Designing a minibinder against a GIY-YIG domain-containing protein

The target is a GIY-YIG domain-containing protein, or possibly one domain of it. Its site combines an exposed, tyrosine-rich strand with a neighboring helix.

Target sequence: MYYVYFLKSIKDGKLYIGSTPDLKKRFRQHQQGQSKATKSRRPFKLIYYEAYSHKDDAKAREKFYKTGWGKNHMNKHLPKTLLS

Starting 93-residue minibinder: MTEEQQLSLIDLLQSLVEDVAGYDVVVKHGIYDDGSAPAPYTPSKKGISKSFQFELKIKGPRKTKAEIRAIKKRFRKKHAAAMKALEEAVAAQ

Backbone model:
Amino acid sequence: MYYVYFLKSIKDGKLYIGSTPDLKKRFRQHQQGQSKATKSRRPFKLIYYEAYSHKDDAKAREKFYKTGWGKNHMNKHLPKTLLS
Amino acid sequence: MTEEQQLSLIDLLQSLVEDVAGYDVVVKHGIYDDGSAPAPYTPSKKGISKSFQFELKIKGPRKTKAEIRAIKKRFRKKHAAAMKALEEAVAAQ
């Protein structure tokens, strides 16, 4: 299975979108600072994922979410967990 | 949720998805609804979590209707248990 995942930064309230064959391992890597793209934005929470049987389908979904559509959605909302 | 609770939930959800990995499937799962993630097409949920939506499509050929039904039933049962655990973790915060 191949995962397309959405992380929300608790620090800045913004999304990070990625893909992985191993969701738990990848989430742990982000939380432990093993990704340069997300190291300064820790901690994160997983808010959404999609799982696909085919890698090419997951990569196409990741690209779709990272295009103009994805950027239009990444910065529009404060996380509710920061407000409660 | 603490980080350990998130990892335990993710491990459970990944295990559910991997149980159907032998089939040609798509799974979509909303864990939090803060308005920033795509909404899955499952239209409603009772207030178990702030937002939870789920879809399982089984696309492989040559499955009997009874076999497909059994796979979906088992997945939905395990998924409901995972969502109950999430609801309890959220309520504890």
């Amino acid at each position: 299975m191949y995962y397309v995942y959405f992380l929300k930064s608790i620090k800045d309230g913004k999304l990070y979108i990625g893909s992985t064959p191993d969701l738990k391992k990848r989430f742990r890597q982000h939380q432990q600072g093993q990704s340069k793209a997300t190291k300064s934005r820790r901690p994160f929470k997983l808010i959404y994922y999609e799982a696909y049987s085919h890698k090419d389908d997951a990569k196409a979904r990741e690209k779709f979410y990272k295009t103009g559509w994805g950027k239009n959605h990444m910065n529009k909302h404060l996380p509710k967990t920061l407000l409660s | 949720m603490t980080e350990e609770q998130q990892l335990s939930l993710i491990d459970l959800l990944q295990s559910l998805v991997e149980d159907v990995a032998g089939y040609d499937v798509v799974v979509k799962h909303g864990i939090y609804d803060d308005g920033s993630a795509p909404a899955p097409y499952t239209p409603s949920k009772k207030g178990i979590s702030k937002s939870f939506q789920f879809e399982l499509k089984i696309k492989g050929p040559r499955k009997t209707k009874a076999e497909i039904r059994a796979i979906k039933k088992r997945f939905r049962k395990k998924h409901a248990a995972a969502m109950k655990a999430l609801e309890e973790a959220v309520a504890a915060q």

The binder's first helix lies against target Tyr3, Leu23, Lys24 and Phe27, while its first strand pairs with target Ile47, Tyr49 and Ala51. All structures and binding effects here are computed, and only experiments could confirm them. Each variant is built on and compared with the baseline, the best design so far, and every swap is in the binder.

The first variant is L7E+D24N+H29G+P38K. Binder Leu7 touches target Phe27 and Arg28, Asp24 and His29 hydrogen-bond to target His54 and Tyr49 respectively, and Pro38 sits among target Phe6, Tyr48, Tyr65 and Trp69. Predicted binding is weaker. Glu7 gains a salt bridge to target Arg28, but Gly29 keeps only its backbone bond and Lys38 leaves the aromatic cluster, so lost packing may outweigh the gain.

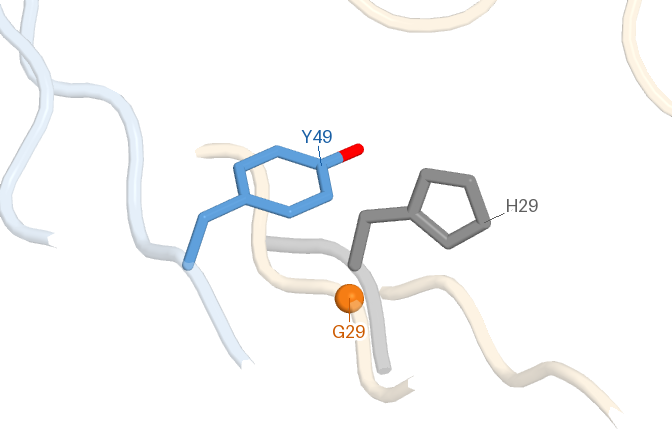
H29G beside target Tyr49, with the old side chain gray, the new one orange and target residues blue. Dashes in these pictures mark polar contacts in a single prediction; only those that persist from model to model count as bonds in the text.

Next comes V17I+V26T+G30I+P38R. Val17 contacts target Met1, Tyr3 and Tyr49, Val26 meets target Tyr52, Gly30 grazes the target strand, and Pro38 occupies the aromatic cluster. Predicted affinity rises, making this the baseline. Ile17 additionally reaches target Ala51, Thr26 retains its contact, and Ile30 covers target Tyr48, Leu78, Pro79 and Leu82. The added hydrophobic contact plausibly compensates for Arg38, which has no stable partner.

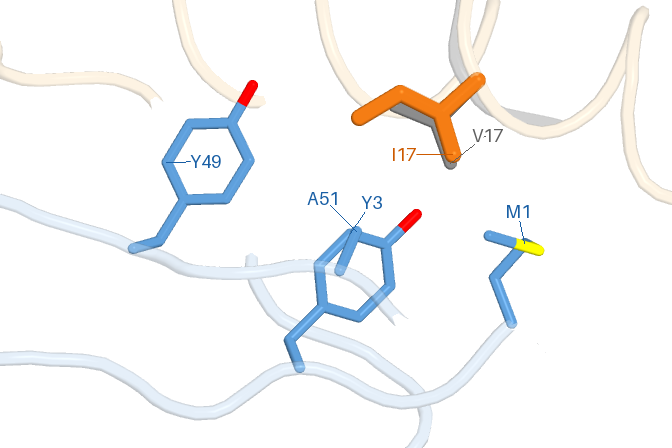
V17I with target Met1, Tyr3, Tyr49 and Ala51.

D11S+I17R+E18L+I30M replaces both new isoleucines, along with Asp11, which salt-bridges target Lys24, and Glu18, which touches target Met1. It is predicted to bind much worse. Ser11 and Met30 keep the same partners, but Arg17 and Leu18 disengage. A charge at position 17 probably suits that largely nonpolar patch poorly.

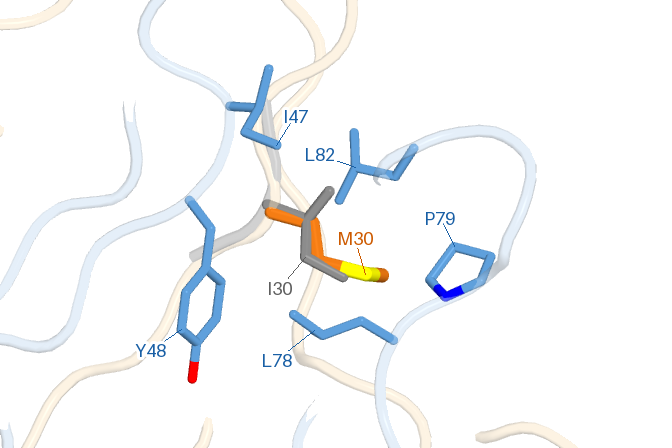
I30M with target Tyr48, Leu78, Pro79 and Leu82.

In L7E+D11E+T26I+H29G, the old residues touch target Phe27, Lys24, Tyr52 and Tyr49, respectively. Predicted affinity falls. The first three contacts survive and Glu7 pairs with target Arg28, but glycine gives up side-chain packing on target Tyr49, one possible cost.

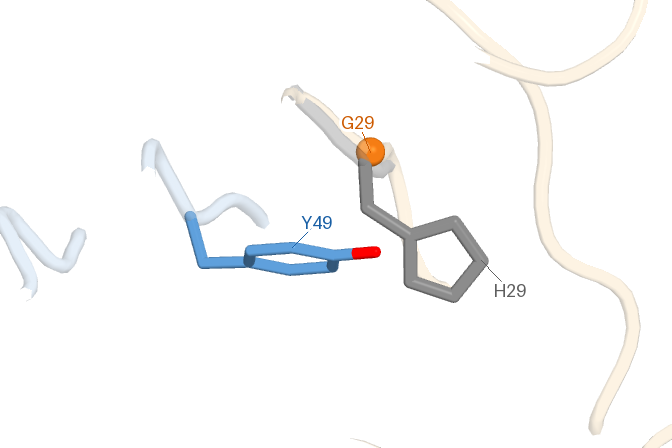
H29G next to target Tyr49.

H29G+L56V removes the same histidine from target Tyr49 and shortens binder Leu56, which lies outside the interface. Predicted binding is much weaker. Gly29 retains the backbone bond and Val56 stays clear of the target, while binder Lys28 and Tyr32 lose packing. Either swap could be disturbing how the strand sits.

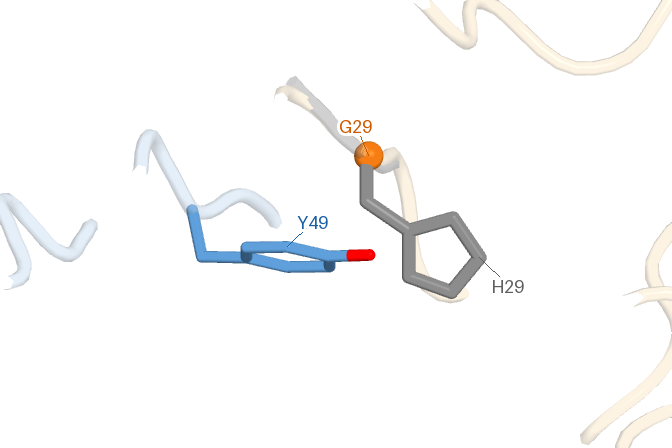
H29G and target Tyr49.

L7E+I31M changes Leu7, on target Phe27, and Ile31, which touches target Leu46 and Tyr49. This variant is predicted to bind more weakly. Glu7 again bridges to target Arg28 and Met31 adds packing on target Ile47, yet binder Ile30 and Tyr32 lose target Leu82. The contacts offer no clear explanation.

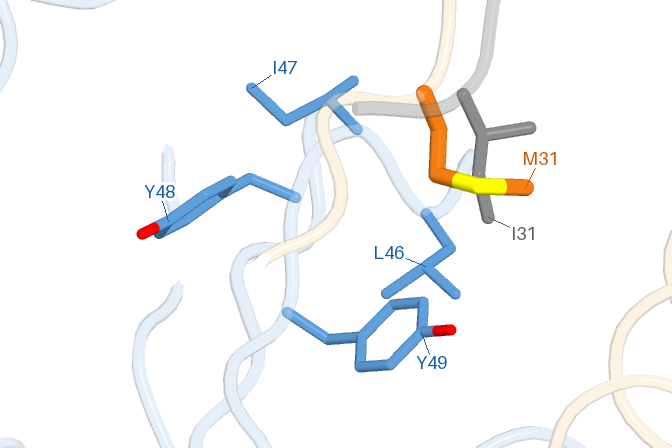
I31M along target Leu46 through Tyr49.

Q14L+A21Y alters Ala21, on target Met1, and Gln14, which hydrogen-bonds to target Asp22 and the backbone of Leu23 and Lys24. Predicted affinity falls sharply. Tyr21 keeps its neighbor, but Leu14 touches only target Tyr3. Backbone groups at the start of a helix often need polar partners, a role leucine cannot fill, which likely explains the loss.

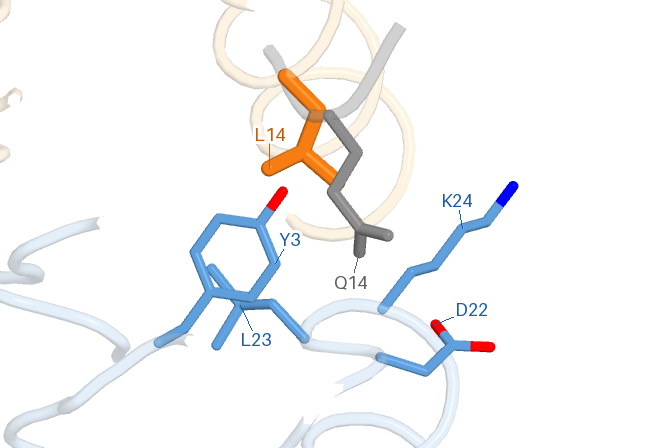
Q14L with target Tyr3, Asp22, Leu23 and Lys24.

With E3N+T26A, the swaps fall on Glu3, which packs and hydrogen-bonds with target Gln31, and Thr26, against target Tyr52. The pair is predicted to be very harmful. Asn3 keeps only the hydrogen bond, Ala26 still touches the ring, and binder Ile30 loses target Pro79 and Leu82. Reduced packing may contribute, though it hardly explains so large an effect.

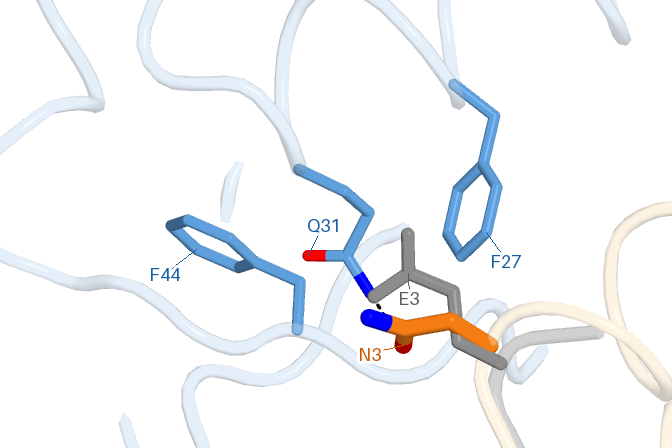
E3N with target Phe27, Gln31 and Phe44.

H29G+P40I replaces His29, on target Tyr49, and Pro40, on target Tyr48 and His77. It is predicted to bind much more tightly and becomes the baseline. Gly29 keeps its backbone bond and Ile40 makes no lasting target contact, so the contacts do not explain the gain. Since earlier variants with H29G lost ground, its effect may depend on the surrounding fold.

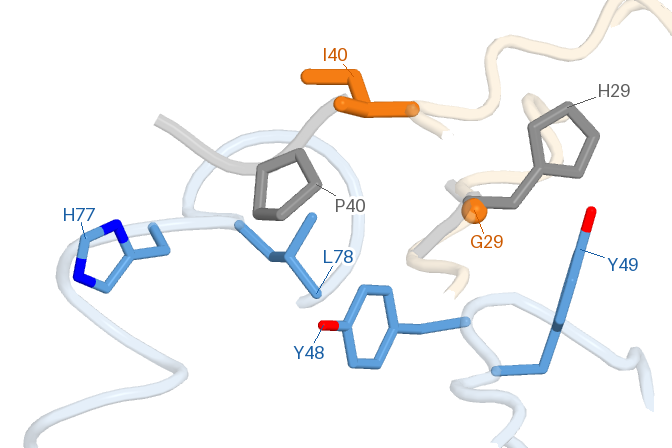
H29G+P40I with target Tyr48, Tyr49, His77 and Leu78.

Q6L+D11E changes Gln6, lying against target Phe27 and Lys45, and Asp11, paired with target Lys24. Predicted binding is about the same, and the baseline stays. Leu6 holds on to target Phe27 and Glu11 preserves the salt bridge, apparently enough for these positions.

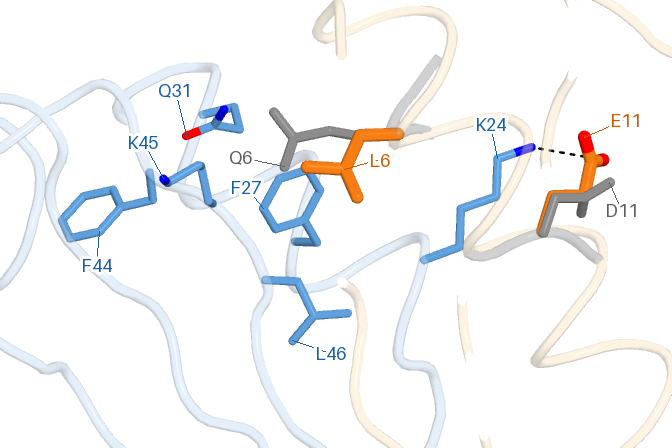
Q6L+D11E with target Lys24, Phe27 and Lys45.

L7A+Q14N+I31M+D33E involves the packing residues Leu7 and Ile31, the hydrogen-bonding Gln14, and Asp33, which engages target Lys45 and Ser84. Predicted binding is far weaker. Met31 and Glu33 stay engaged, but Ala7 loses target Phe27 and Asn14 bonds to target Tyr3 instead of the helix start. Asparagine may be one carbon too short.

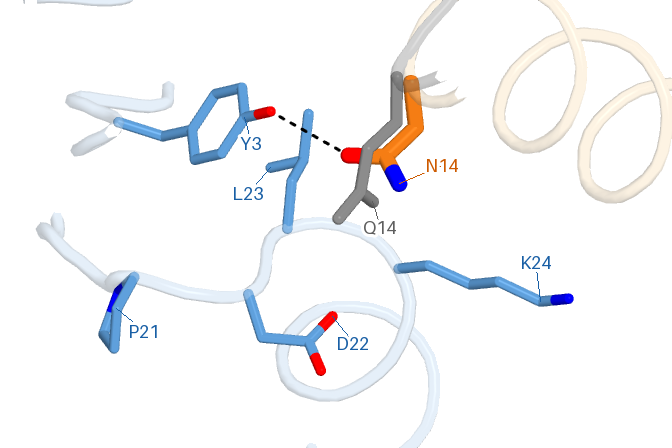
Q14N with target Tyr3, Asp22, Leu23 and Lys24.

I17V+G29H+I30G+H79L restores three starting residues and changes binder His79, outside the interface. Beforehand, Ile17 reaches target Ala51, Gly29 pairs with target Tyr49, and Ile30 covers target Tyr48. The variant is predicted to bind worse. His29 regains its side-chain contacts, but Val17 loses target Ala51 and Gly30 only skims the surface, suggesting that the isoleucines provide useful bulk.

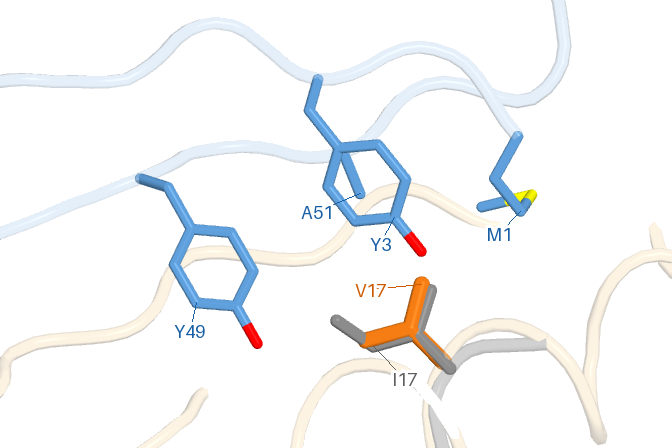
I17V with target Met1, Tyr3, Tyr49 and Ala51.

G29A+I30P alters the strand residues facing target Tyr49 and Tyr48. Predicted affinity falls. Both new side chains touch those rings, but proline restricts the backbone and lacks an amide hydrogen, so it may distort the strand.

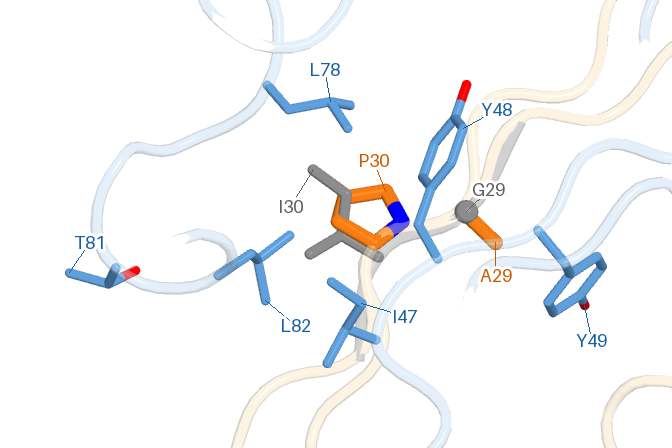
G29A+I30P with target Ile47, Tyr48, Tyr49 and Leu82.

In I10F+E18K+D24N+T26F, Ile10 starts out nestled among target Leu23, Lys24, Phe27 and Leu46. Glu18 bonds to target Tyr3, Asp24 is peripheral, and Thr26 meets target Tyr52. The combination is predicted to bind far more weakly. Phe10 shifts toward target Tyr3 and Tyr49, Lys18 disengages, and binder Gln14 loses bonds to target Asp22 and Leu23. The ring at position 10 may be too bulky for the isoleucine's pocket.

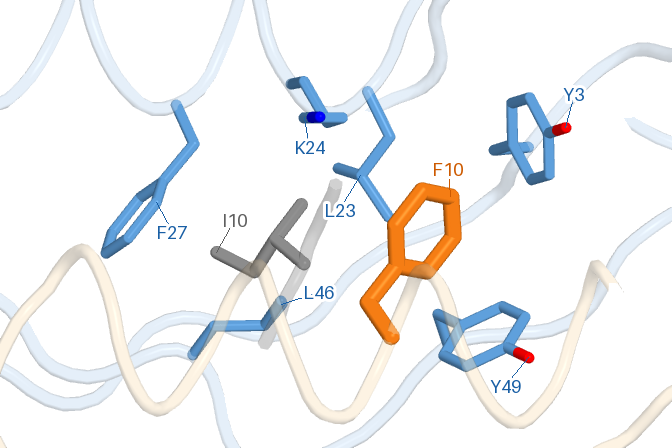
I10F with target Tyr3, Leu23, Phe27, Leu46 and Tyr49.

D11L+D33L replaces the aspartates that salt-bridge target Lys24 and Lys45. It is predicted to be harmless but no improvement, so the baseline stays. Leu11 still leans on its lysine and Leu33 makes only glancing contact. Exposed salt bridges compete with water, which may explain why these seem dispensable.

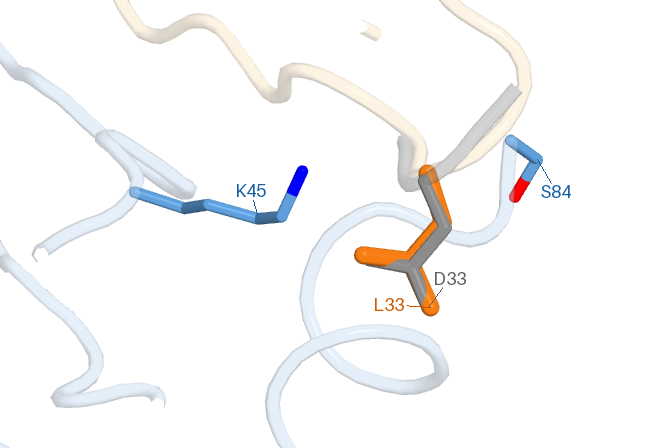
D33L with target Lys45 and Ser84.

Q14Y+T26W+K28Q+D33N changes Gln14 at the target's helix start, Thr26 on target Tyr52, Lys28 on target Tyr48 and Glu50, and Asp33 on target Lys45. Predicted affinity falls steeply. All four new residues form hydrogen bonds, with Tyr14 keeping the glutamine's partners. However, binder Ile17 loses target Ala51 and Glu18 loses target Met1 and Tyr3, so added bulk may displace the binder helix.

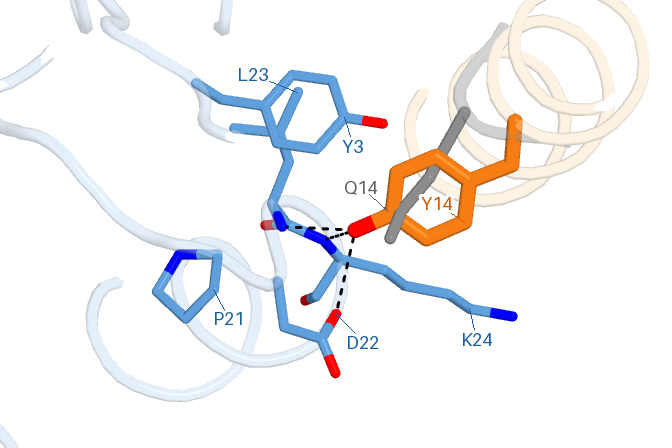
Q14Y with target Tyr3, Asp22, Leu23 and Lys24.

I10Y+G29M swaps the pocket-filling Ile10 and the backbone-paired Gly29. Predicted binding is weaker. Both new side chains contact target Tyr49, but Tyr10 abandons the pocket and binder Glu3, Gln6 and Leu13 lose packing. Again, an aromatic ring seems a poor fit.

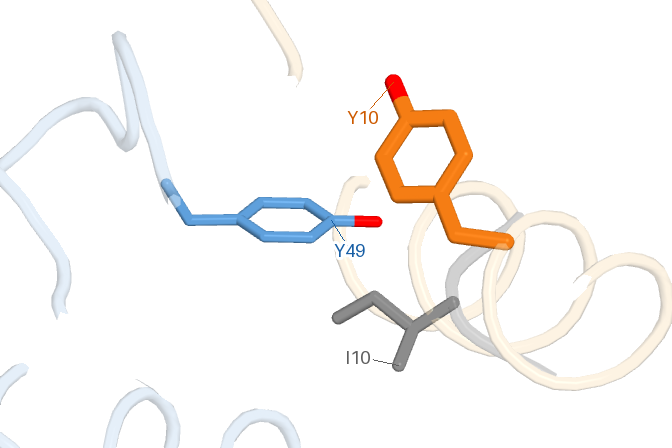
I10Y near target Tyr49, with the old binder laid onto the new pose.

Q6L+V27I changes Gln6, on target Phe27 and Lys45, and Val27, paired with target Ala51. Predicted affinity holds roughly steady, and neither swap is kept. Leu6 retains target Phe27, and Ile27 preserves both packing and backbone pairing, as might be expected of another beta-branched residue.

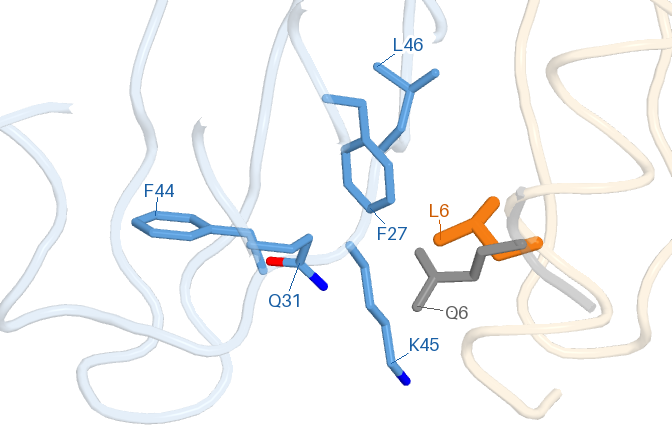
Q6L with target Phe27, Gln31 and Lys45.

Q14R+I17L+D24L+G29L replaces Gln14 at the target's helix start, Ile17 in the patch around target Tyr3, peripheral Asp24, and Gly29 opposite target Tyr49. It is predicted to bind far worse. Leu29 adds packing, but Arg14 loses the hydrogen bonds and Leu17 only brushes its patch. Shape probably matters here as well as hydrophobicity.

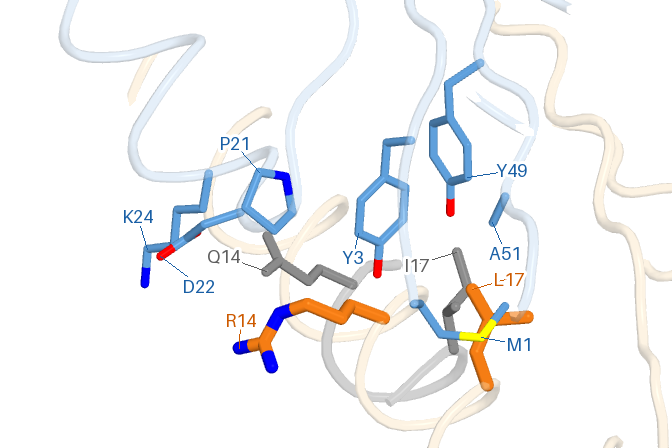
Q14R+I17L with target Met1, Tyr3, Asp22, Tyr49 and Ala51.

The best design overall is the ninth variant, which carries V17I+V26T+H29G+G30I+P38R+P40I. It has a confidently modelled interface and is predicted to bind much better than the start.

Final sequence: MTEEQQLSLIDLLQSLIEDVAGYDVTVKGIIYDDGSARAIYTPSKKGISKSFQFELKIKGPRKTKAEIRAIKKRFRKKHAAAMKALEEAVAAQ

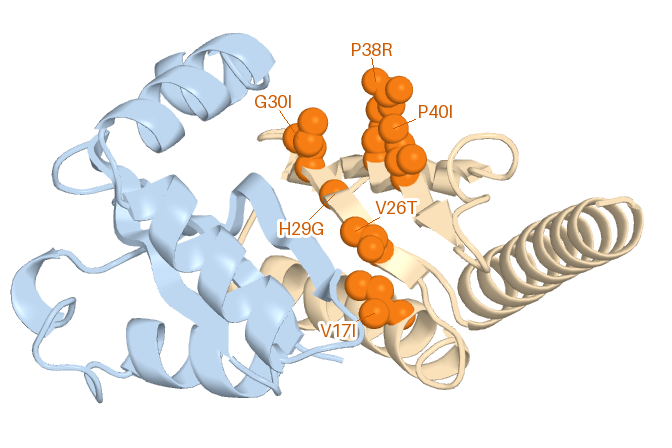
The final complex, with the target pale blue, the binder pale orange and side chains that differ from the start as orange spheres.

Because swaps always came in groups, preferences at single positions are inferences. On the binder helix, the predictions favor Leu7 against target Phe27, Ile10 in the pocket by target Leu23 and Leu46, Gln14 bonding to the target's helix start, and Ile17 across target Met1, Tyr3, Tyr49 and Ala51, with Glu18 alongside. On the binder strand, they favor backbone pairing at positions 27, 29 and 31, Thr26 on target Tyr52, and hydrophobic Ile30 over target Tyr48. Gly29 is favored only in the company of Ile40.

Binder positions 6, 11, 27 and 33 appear to tolerate some change. The predictions argue against aromatics at 10, replacing Gln14, arginine or leucine at 17, proline or glycine at 30, and trading Leu7 for a salt bridge.